Binding the strands and loops of ribosomal protein uS8

This site on the bacterial small ribosomal subunit protein uS8 mixes nonpolar rings, charged side chains and glycines along a set of strands and loops. A binder must cover the oily patches while compensating the polar groups that it strips of water. The effects on binding described here, like the structures, are computed predictions rather than measurements.

Target sequence: MIIDPIGDLLTRVRNAYLSRKIEVKVPYSKIKEDISKILKKNKYISDFEVVDEGNNKKSILLKLNDVRVTKYIPTLTRISKPGQRIYVGARDIKKSRNGHGIYIISTPKGVITGYEARSLNVGGELLCEVY

Starting binder sequence: SDEEILAYLERMRRNARRLRKRPDPEGQNRPVGIQDPDDPDAYTLEEMARIFDEIERGIDEVEREVRANQ

The binder has 70 residues and three helices. Its first and third helices meet at target Pro108, while other contacts run from target Tyr87 to Asp92. Each candidate is made from the best design so far and compared with it.

The first candidate changes Ile59 to Phe in the third helix, where the isoleucine rests against target Pro108. Predicted binding is much weaker, and no reliable bound arrangement emerges. A rigid aromatic ring is probably too bulky for the space beside the proline.

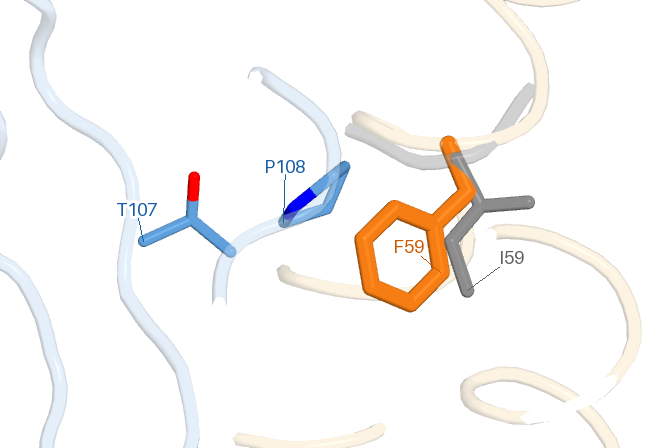
Ile59 to Phe is overlaid on the earlier pose, with the old side chain gray, the new one orange, and target Thr107 and Pro108 blue. The close-ups each come from a single predicted structure, whose polar contacts are dashed; a bond that most other predictions lack is treated as absent in the text.

In the first helix, Met12 to Gln replaces a side chain lying against target Thr107 and Pro108. This is a far poorer predicted binder, with no dependable placement. Glutamine has similar reach, but its amide is likely a poor substitute for methionine's flexible, nonpolar surface.

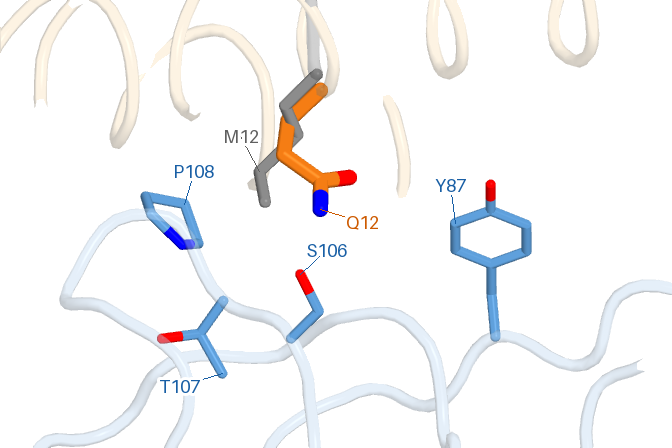
Met12 to Gln is overlaid on the earlier pose beside target Tyr87, Ser106, Thr107 and Pro108.

Gly58 to Ile adds a side chain where the third helix only grazes target Pro108. The change is predicted to destabilize the complex greatly. The resulting contacts are uncertain, but glycine may permit a close approach that a branched side chain blocks.

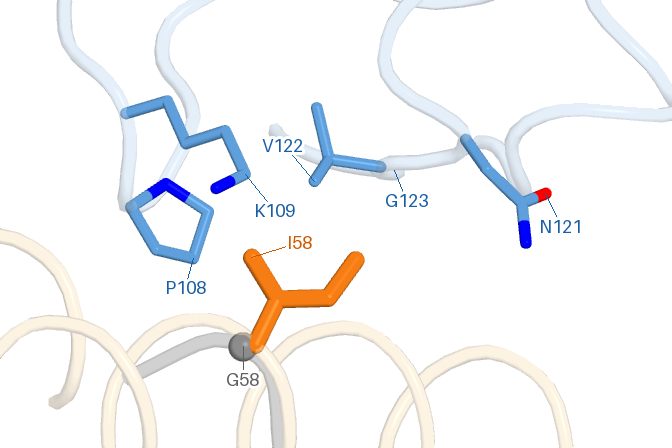
Gly58 to Ile is overlaid on the earlier pose near target Pro108, Lys109 and Val122.

Ile51 to Val removes one carbon from a third-helix residue touching target Val88 and Gly89. Predicted binding is stronger, and Val51 is carried forward. Valine keeps both contacts and adds target Tyr87, perhaps because the smaller side chain lets the helix settle more snugly against the strand.

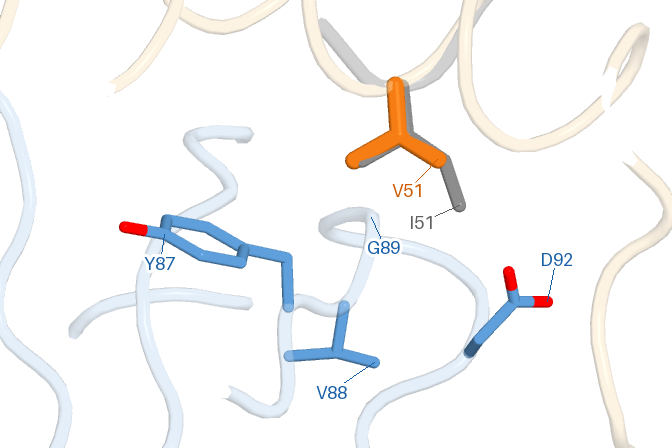
Ile51 to Val is shown with target Tyr87, Val88, Gly89 and Asp92.

Gly58 to Gln puts a flexible, polar side chain at the glycine that skims target Pro108. Predicted binding is reduced. Glutamine touches target Pro108 and Val122, but the binder shifts and its Glu54 loses hydrogen bonds to the backbone of target Ala90 and Gly123. Together with the isoleucine result, this suggests there is little room here: a new contact can cost better ones nearby.

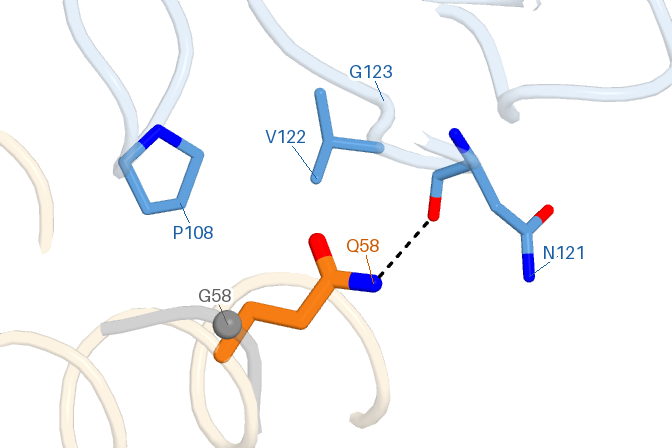
Gly58 to Gln appears with target Pro108, Asn121, Val122 and Gly123.

The next candidate combines Gly33 to Trp, Gln35 to Trp and Glu54 to Tyr. The two loop residues lightly brush the target between Gln84 and Ile86, while Glu54 touches target Gly89 and makes the backbone bonds just described. Predicted binding is greatly reduced, leaving the binder's position unclear. Losing the carboxylate, a good acceptor for backbone NH groups, could explain this, but so could crowding by the tryptophans.

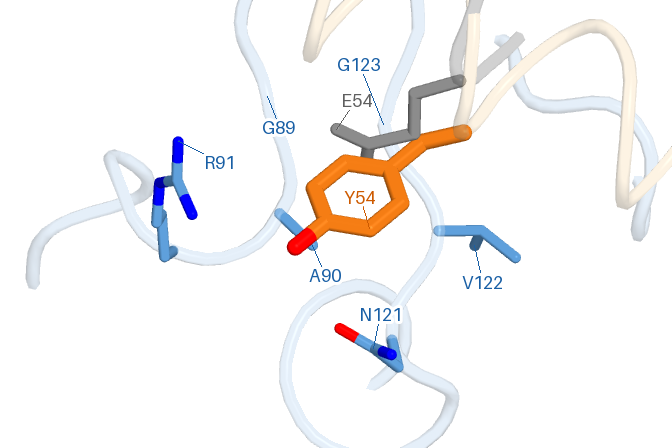
Glu54 to Tyr is overlaid on the earlier pose near target Gly89, Ala90 and Gly123.

Met12 to Lys comes with Arg18 to Glu and Val32 to Lys. Of the old residues, only Met12 consistently touches the target, at Thr107 and Pro108. The result is a poorer predicted binder. Lys12 retains that packing, presumably through its carbon chain, and hydrogen-bonds to the side chain and backbone of target Ser106, while the other two remain unengaged. Binder Glu54 loses its bond to target Gly123, which may contribute, although no single change can be blamed.

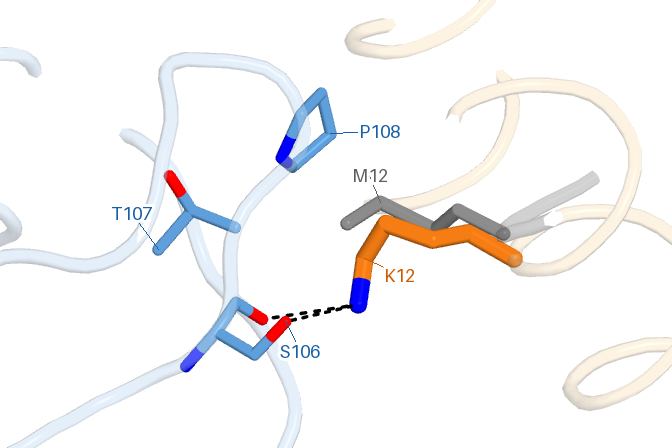
Met12 to Lys is shown with target Ser106, Thr107 and Pro108.

Leu9 to Ile moves the branch point of a first-helix side chain that leans on target Pro108. This is predicted to be very harmful, and the binder finds no clear seat. Since the two residues are isomers, the likely cause is shape, or isoleucine's lower preference for helices.

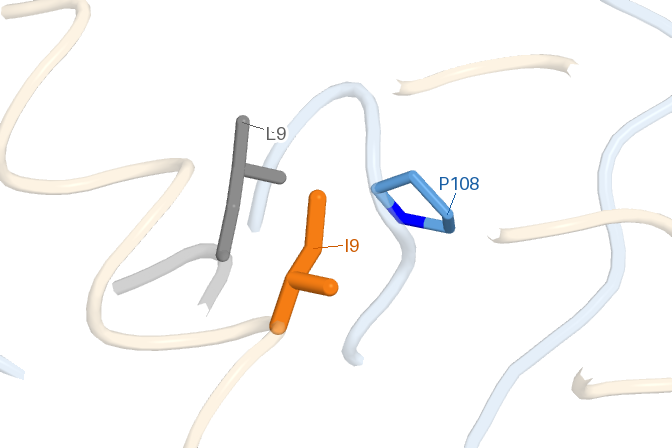
Leu9 to Ile is overlaid on the earlier pose beside target Pro108.

Next door, Tyr8 to Thr replaces a residue that hydrogen-bonds to target Ser106 and the Thr107 backbone and lies against Thr107 and Gly110. Predicted binding is far weaker, with no trustworthy geometry. Threonine also has a hydroxyl, but probably cannot reach the same partners or replace the ring's packing.

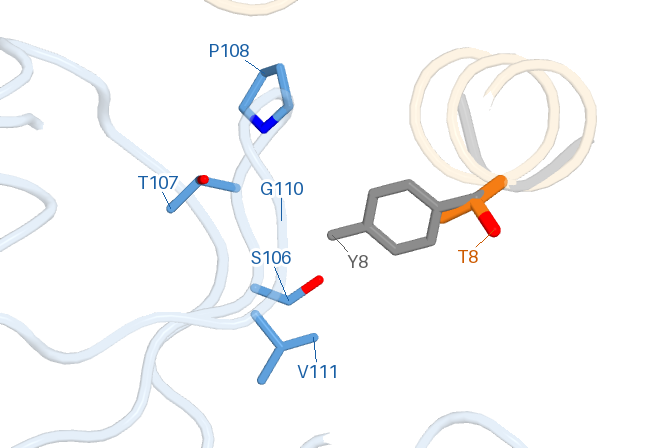
Tyr8 to Thr is overlaid on the earlier pose near target Ser106, Thr107 and Gly110.

Another candidate joins Met12 to Gln with two loop changes, Gln35 to His and Asp41 to Trp. Met12 covers target Thr107 and Pro108, Gln35 grazes target Gln84 and Ile86, and Asp41 has no regular partner. The set is predicted to destabilize the complex severely, and its contacts cannot be assigned. Gln12 may be enough to explain this, given its earlier effect alone, so little is learned about the loop changes.

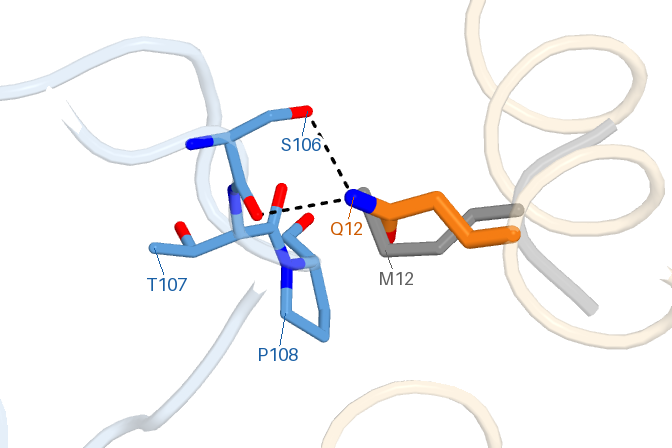
Met12 to Gln appears with target Ser106, Thr107 and Pro108.

Ile34 to His and Glu65 to Asp alter the fringe of the interface. Loop residue Ile34 just reaches target Arg85 and Ile86, and Glu65 in the third helix just reaches target Lys109. Predicted binding is weaker. Neither replacement holds a contact and the binder shifts, though such faint original contacts offer little explanation.

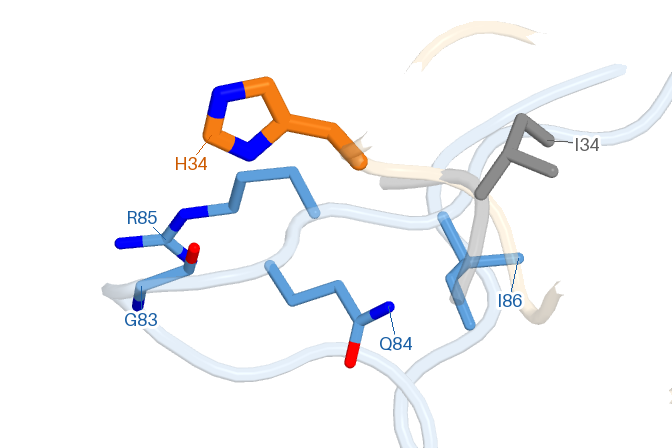
Ile34 to His is shown with target Gly83, Gln84, Arg85 and Ile86.

Tyr8 to Leu is paired with Val32 to Trp. The tyrosine bonds to target Ser106 and Thr107, whereas the second-helix valine has no lasting contact. This candidate is a much poorer predicted binder, with no settled pose. Leucine's side chain cannot form hydrogen bonds, which fits a need for both tyrosine's reach and its hydroxyl, although the tryptophan may also matter.

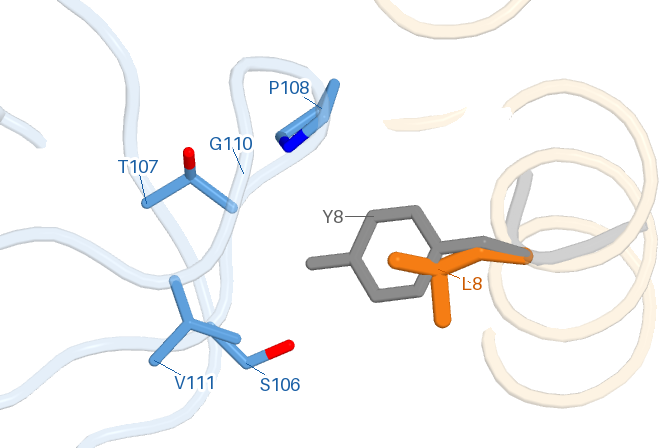
Tyr8 to Leu is overlaid on the earlier pose near target Ser106, Thr107 and Gly110.

Ile59 to Arg introduces a charge where isoleucine meets target Pro108. Predicted binding is sharply reduced, and the binder cannot be placed reliably. Taken with the phenylalanine result, this suggests that the position needs a compact, nonpolar side chain.

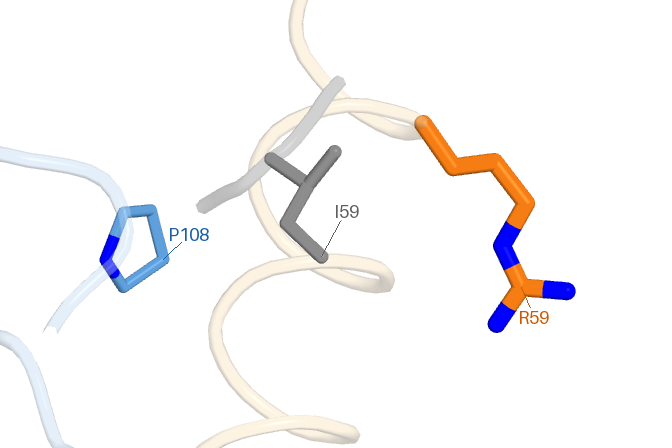
Ile59 to Arg is overlaid on the earlier pose beside target Pro108.

Leu19 to Lys introduces a charge in the first helix, where leucine touches target Arg85 and Tyr87. Predicted binding is much stronger, and Lys19 joins Val51 in the best design so far. Lysine stays against target Tyr87 and adds a hydrogen bond to the Arg85 backbone, although binder Tyr8 loses its packing against target Thr107. Lysine's carbon chain probably stands in for leucine while its amine satisfies a backbone carbonyl.

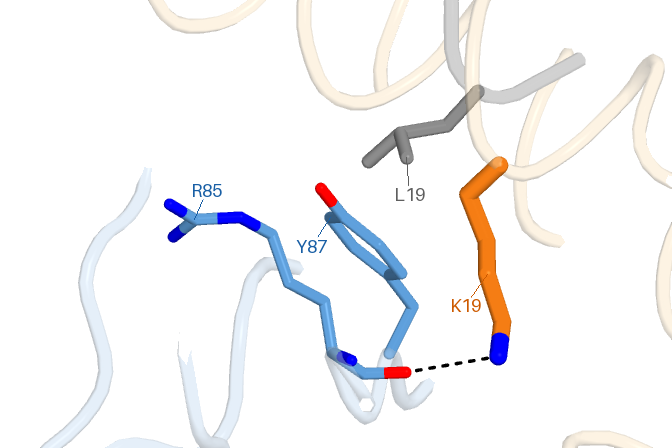
Leu19 to Lys is shown with target Arg85 and Tyr87.

Phe52 to Leu and Ile55 to Glu change two third-helix residues that contact target Tyr87, with Ile55 also covering target Gly123 and Gly124. The pair is predicted to be highly harmful and yields no convincing arrangement. Burying a carboxylate is a plausible cause, but its cost cannot be separated from losing the aromatic ring.

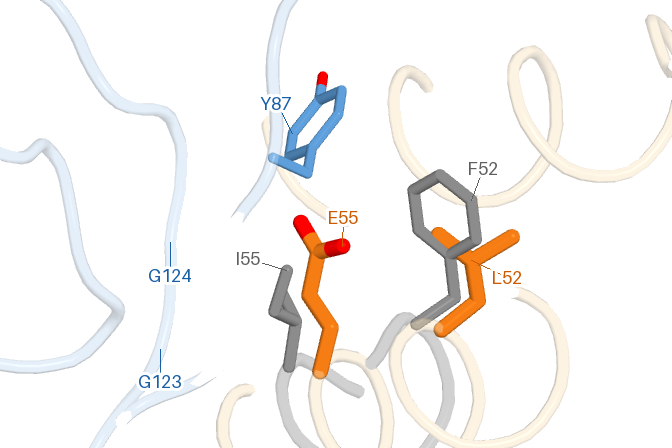
Phe52 to Leu and Ile55 to Glu are overlaid on the earlier pose with target Tyr87, Gly123 and Gly124.

Pro31 to Ala and Val32 to Ala both fall in the second helix. At this stage the proline has no steady partner, and the valine touches target Gln84. Predicted binding is improved, and both alanines are kept. Ala31 meets target Ile86, while Ala32 holds no contact. Binder Gln28 gains a hydrogen bond to the target Tyr87 backbone, and binder Glu47 a salt bridge to target Arg91. Alanine favors helices, so the pair may help this segment sit better.

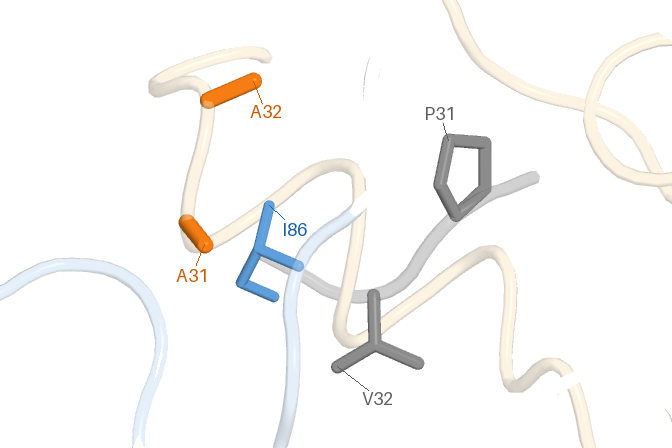
Pro31 to Ala and Val32 to Ala appear near target Ile86, with the old binder overlaid on the new pose.

Met12 to Ile, Gln28 to Arg and Tyr43 to Leu are tried together. Met12 lies on target Thr107 and Pro108, Gln28 touches target Ile86 and bonds to the Tyr87 backbone, and loop residue Tyr43 both packs against and hydrogen-bonds to target Asp92. The combination is predicted to destabilize the complex. Ile12 keeps only target Pro108, Arg28 disengages, Leu43 scarcely reaches target Asp92, and binder Glu47 loses its salt bridge. Any of these losses could contribute.

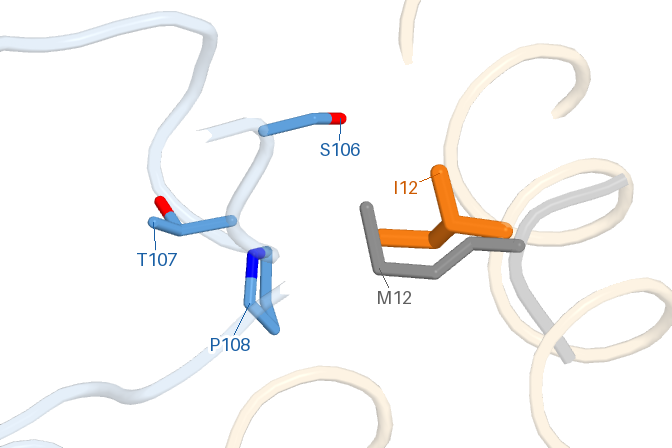
Met12 to Ile is shown with target Ser106, Thr107 and Pro108.

Gln28 to Ile, made alone, replaces the residue that rests on target Ile86 and bonds to the Tyr87 backbone. Predicted binding is reduced. Isoleucine preserves the packing but cannot make that bond, and binder Lys19 also loses its bond to target Arg85. Nonpolar contact alone seems insufficient along this stretch of backbone.

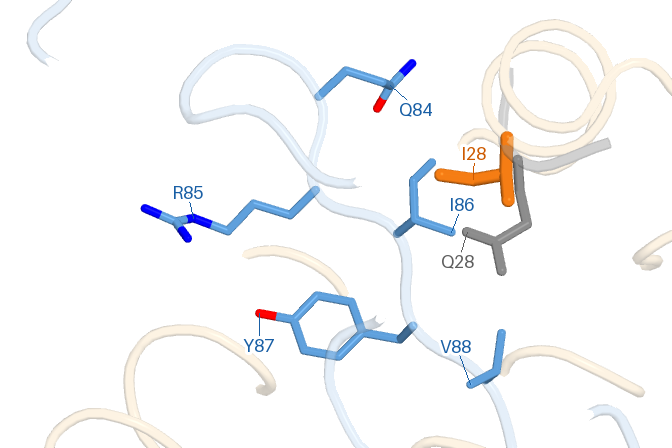
Gln28 to Ile appears with target Gln84 through Val88.

Ala16 to Val, Gly27 to Ala and Glu47 to Lys make one change in each helix. Ala16 touches target Tyr87, Gly27 skims target Gln84 and Ile86, and Glu47 pairs with target Arg91 while lying near the like-charged Asp92. This is a better predicted binder, and all three changes are kept. Val16 stays on target Tyr87, Ala27 packs against target Gln84, and Lys47 forms a salt bridge with target Asp92. Binder Arg50 also no longer sits close to target Arg91. Reduced repulsion and fuller packing may both help, but their shares are unknown.

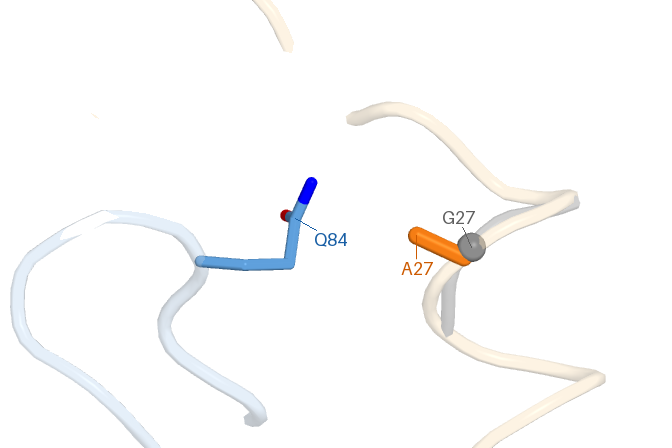
Gly27 to Ala is shown with target Gln84.

That candidate is the best overall, with far stronger predicted binding than the start and a confidently modelled interface. It carries Val16, Lys19, Ala27, Ala31, Ala32, Lys47 and Val51.

Final binder sequence: SDEEILAYLERMRRNVRRKRKRPDPEAQNRAAGIQDPDDPDAYTLEKMARVFDEIERGIDEVEREVRANQ

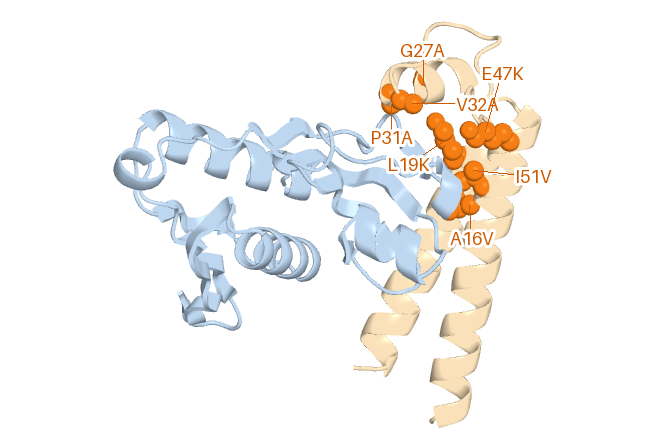
The whole final complex shows the target in pale blue and the binder in pale orange, with side chains that differ from the start as orange spheres.

Around target Pro108, the predictions favor closely fitted nonpolar side chains: binder Leu9, Met12 and Ile59, with the untested Val62 alongside. Binder Tyr8 supplies a ring and a hydroxyl for target Ser106 and Thr107, and Gly58 appears to leave needed clearance. Added bulk at binder positions 58 or 59, polar replacements at 12 or 59, and altered branching at 9 are best avoided.

Around target Tyr87, the predictions favor nonpolar packing from binder Val51, accompanied by Val16, Phe52 and Ile55, and bordered by side chains that hydrogen-bond to target backbone: Lys19, Gln28 and Glu54. Near target Asp92, the favored design offers a hydroxyl from Tyr43 and a positive charge from Lys47. Single changes support Val51, Lys19 and Gln28, whereas the rest of these assignments rely on grouped changes and modelled contacts. Overall, the predictions favor keeping charged tips out of the nonpolar patches and preserving polar partners for the target's exposed backbone.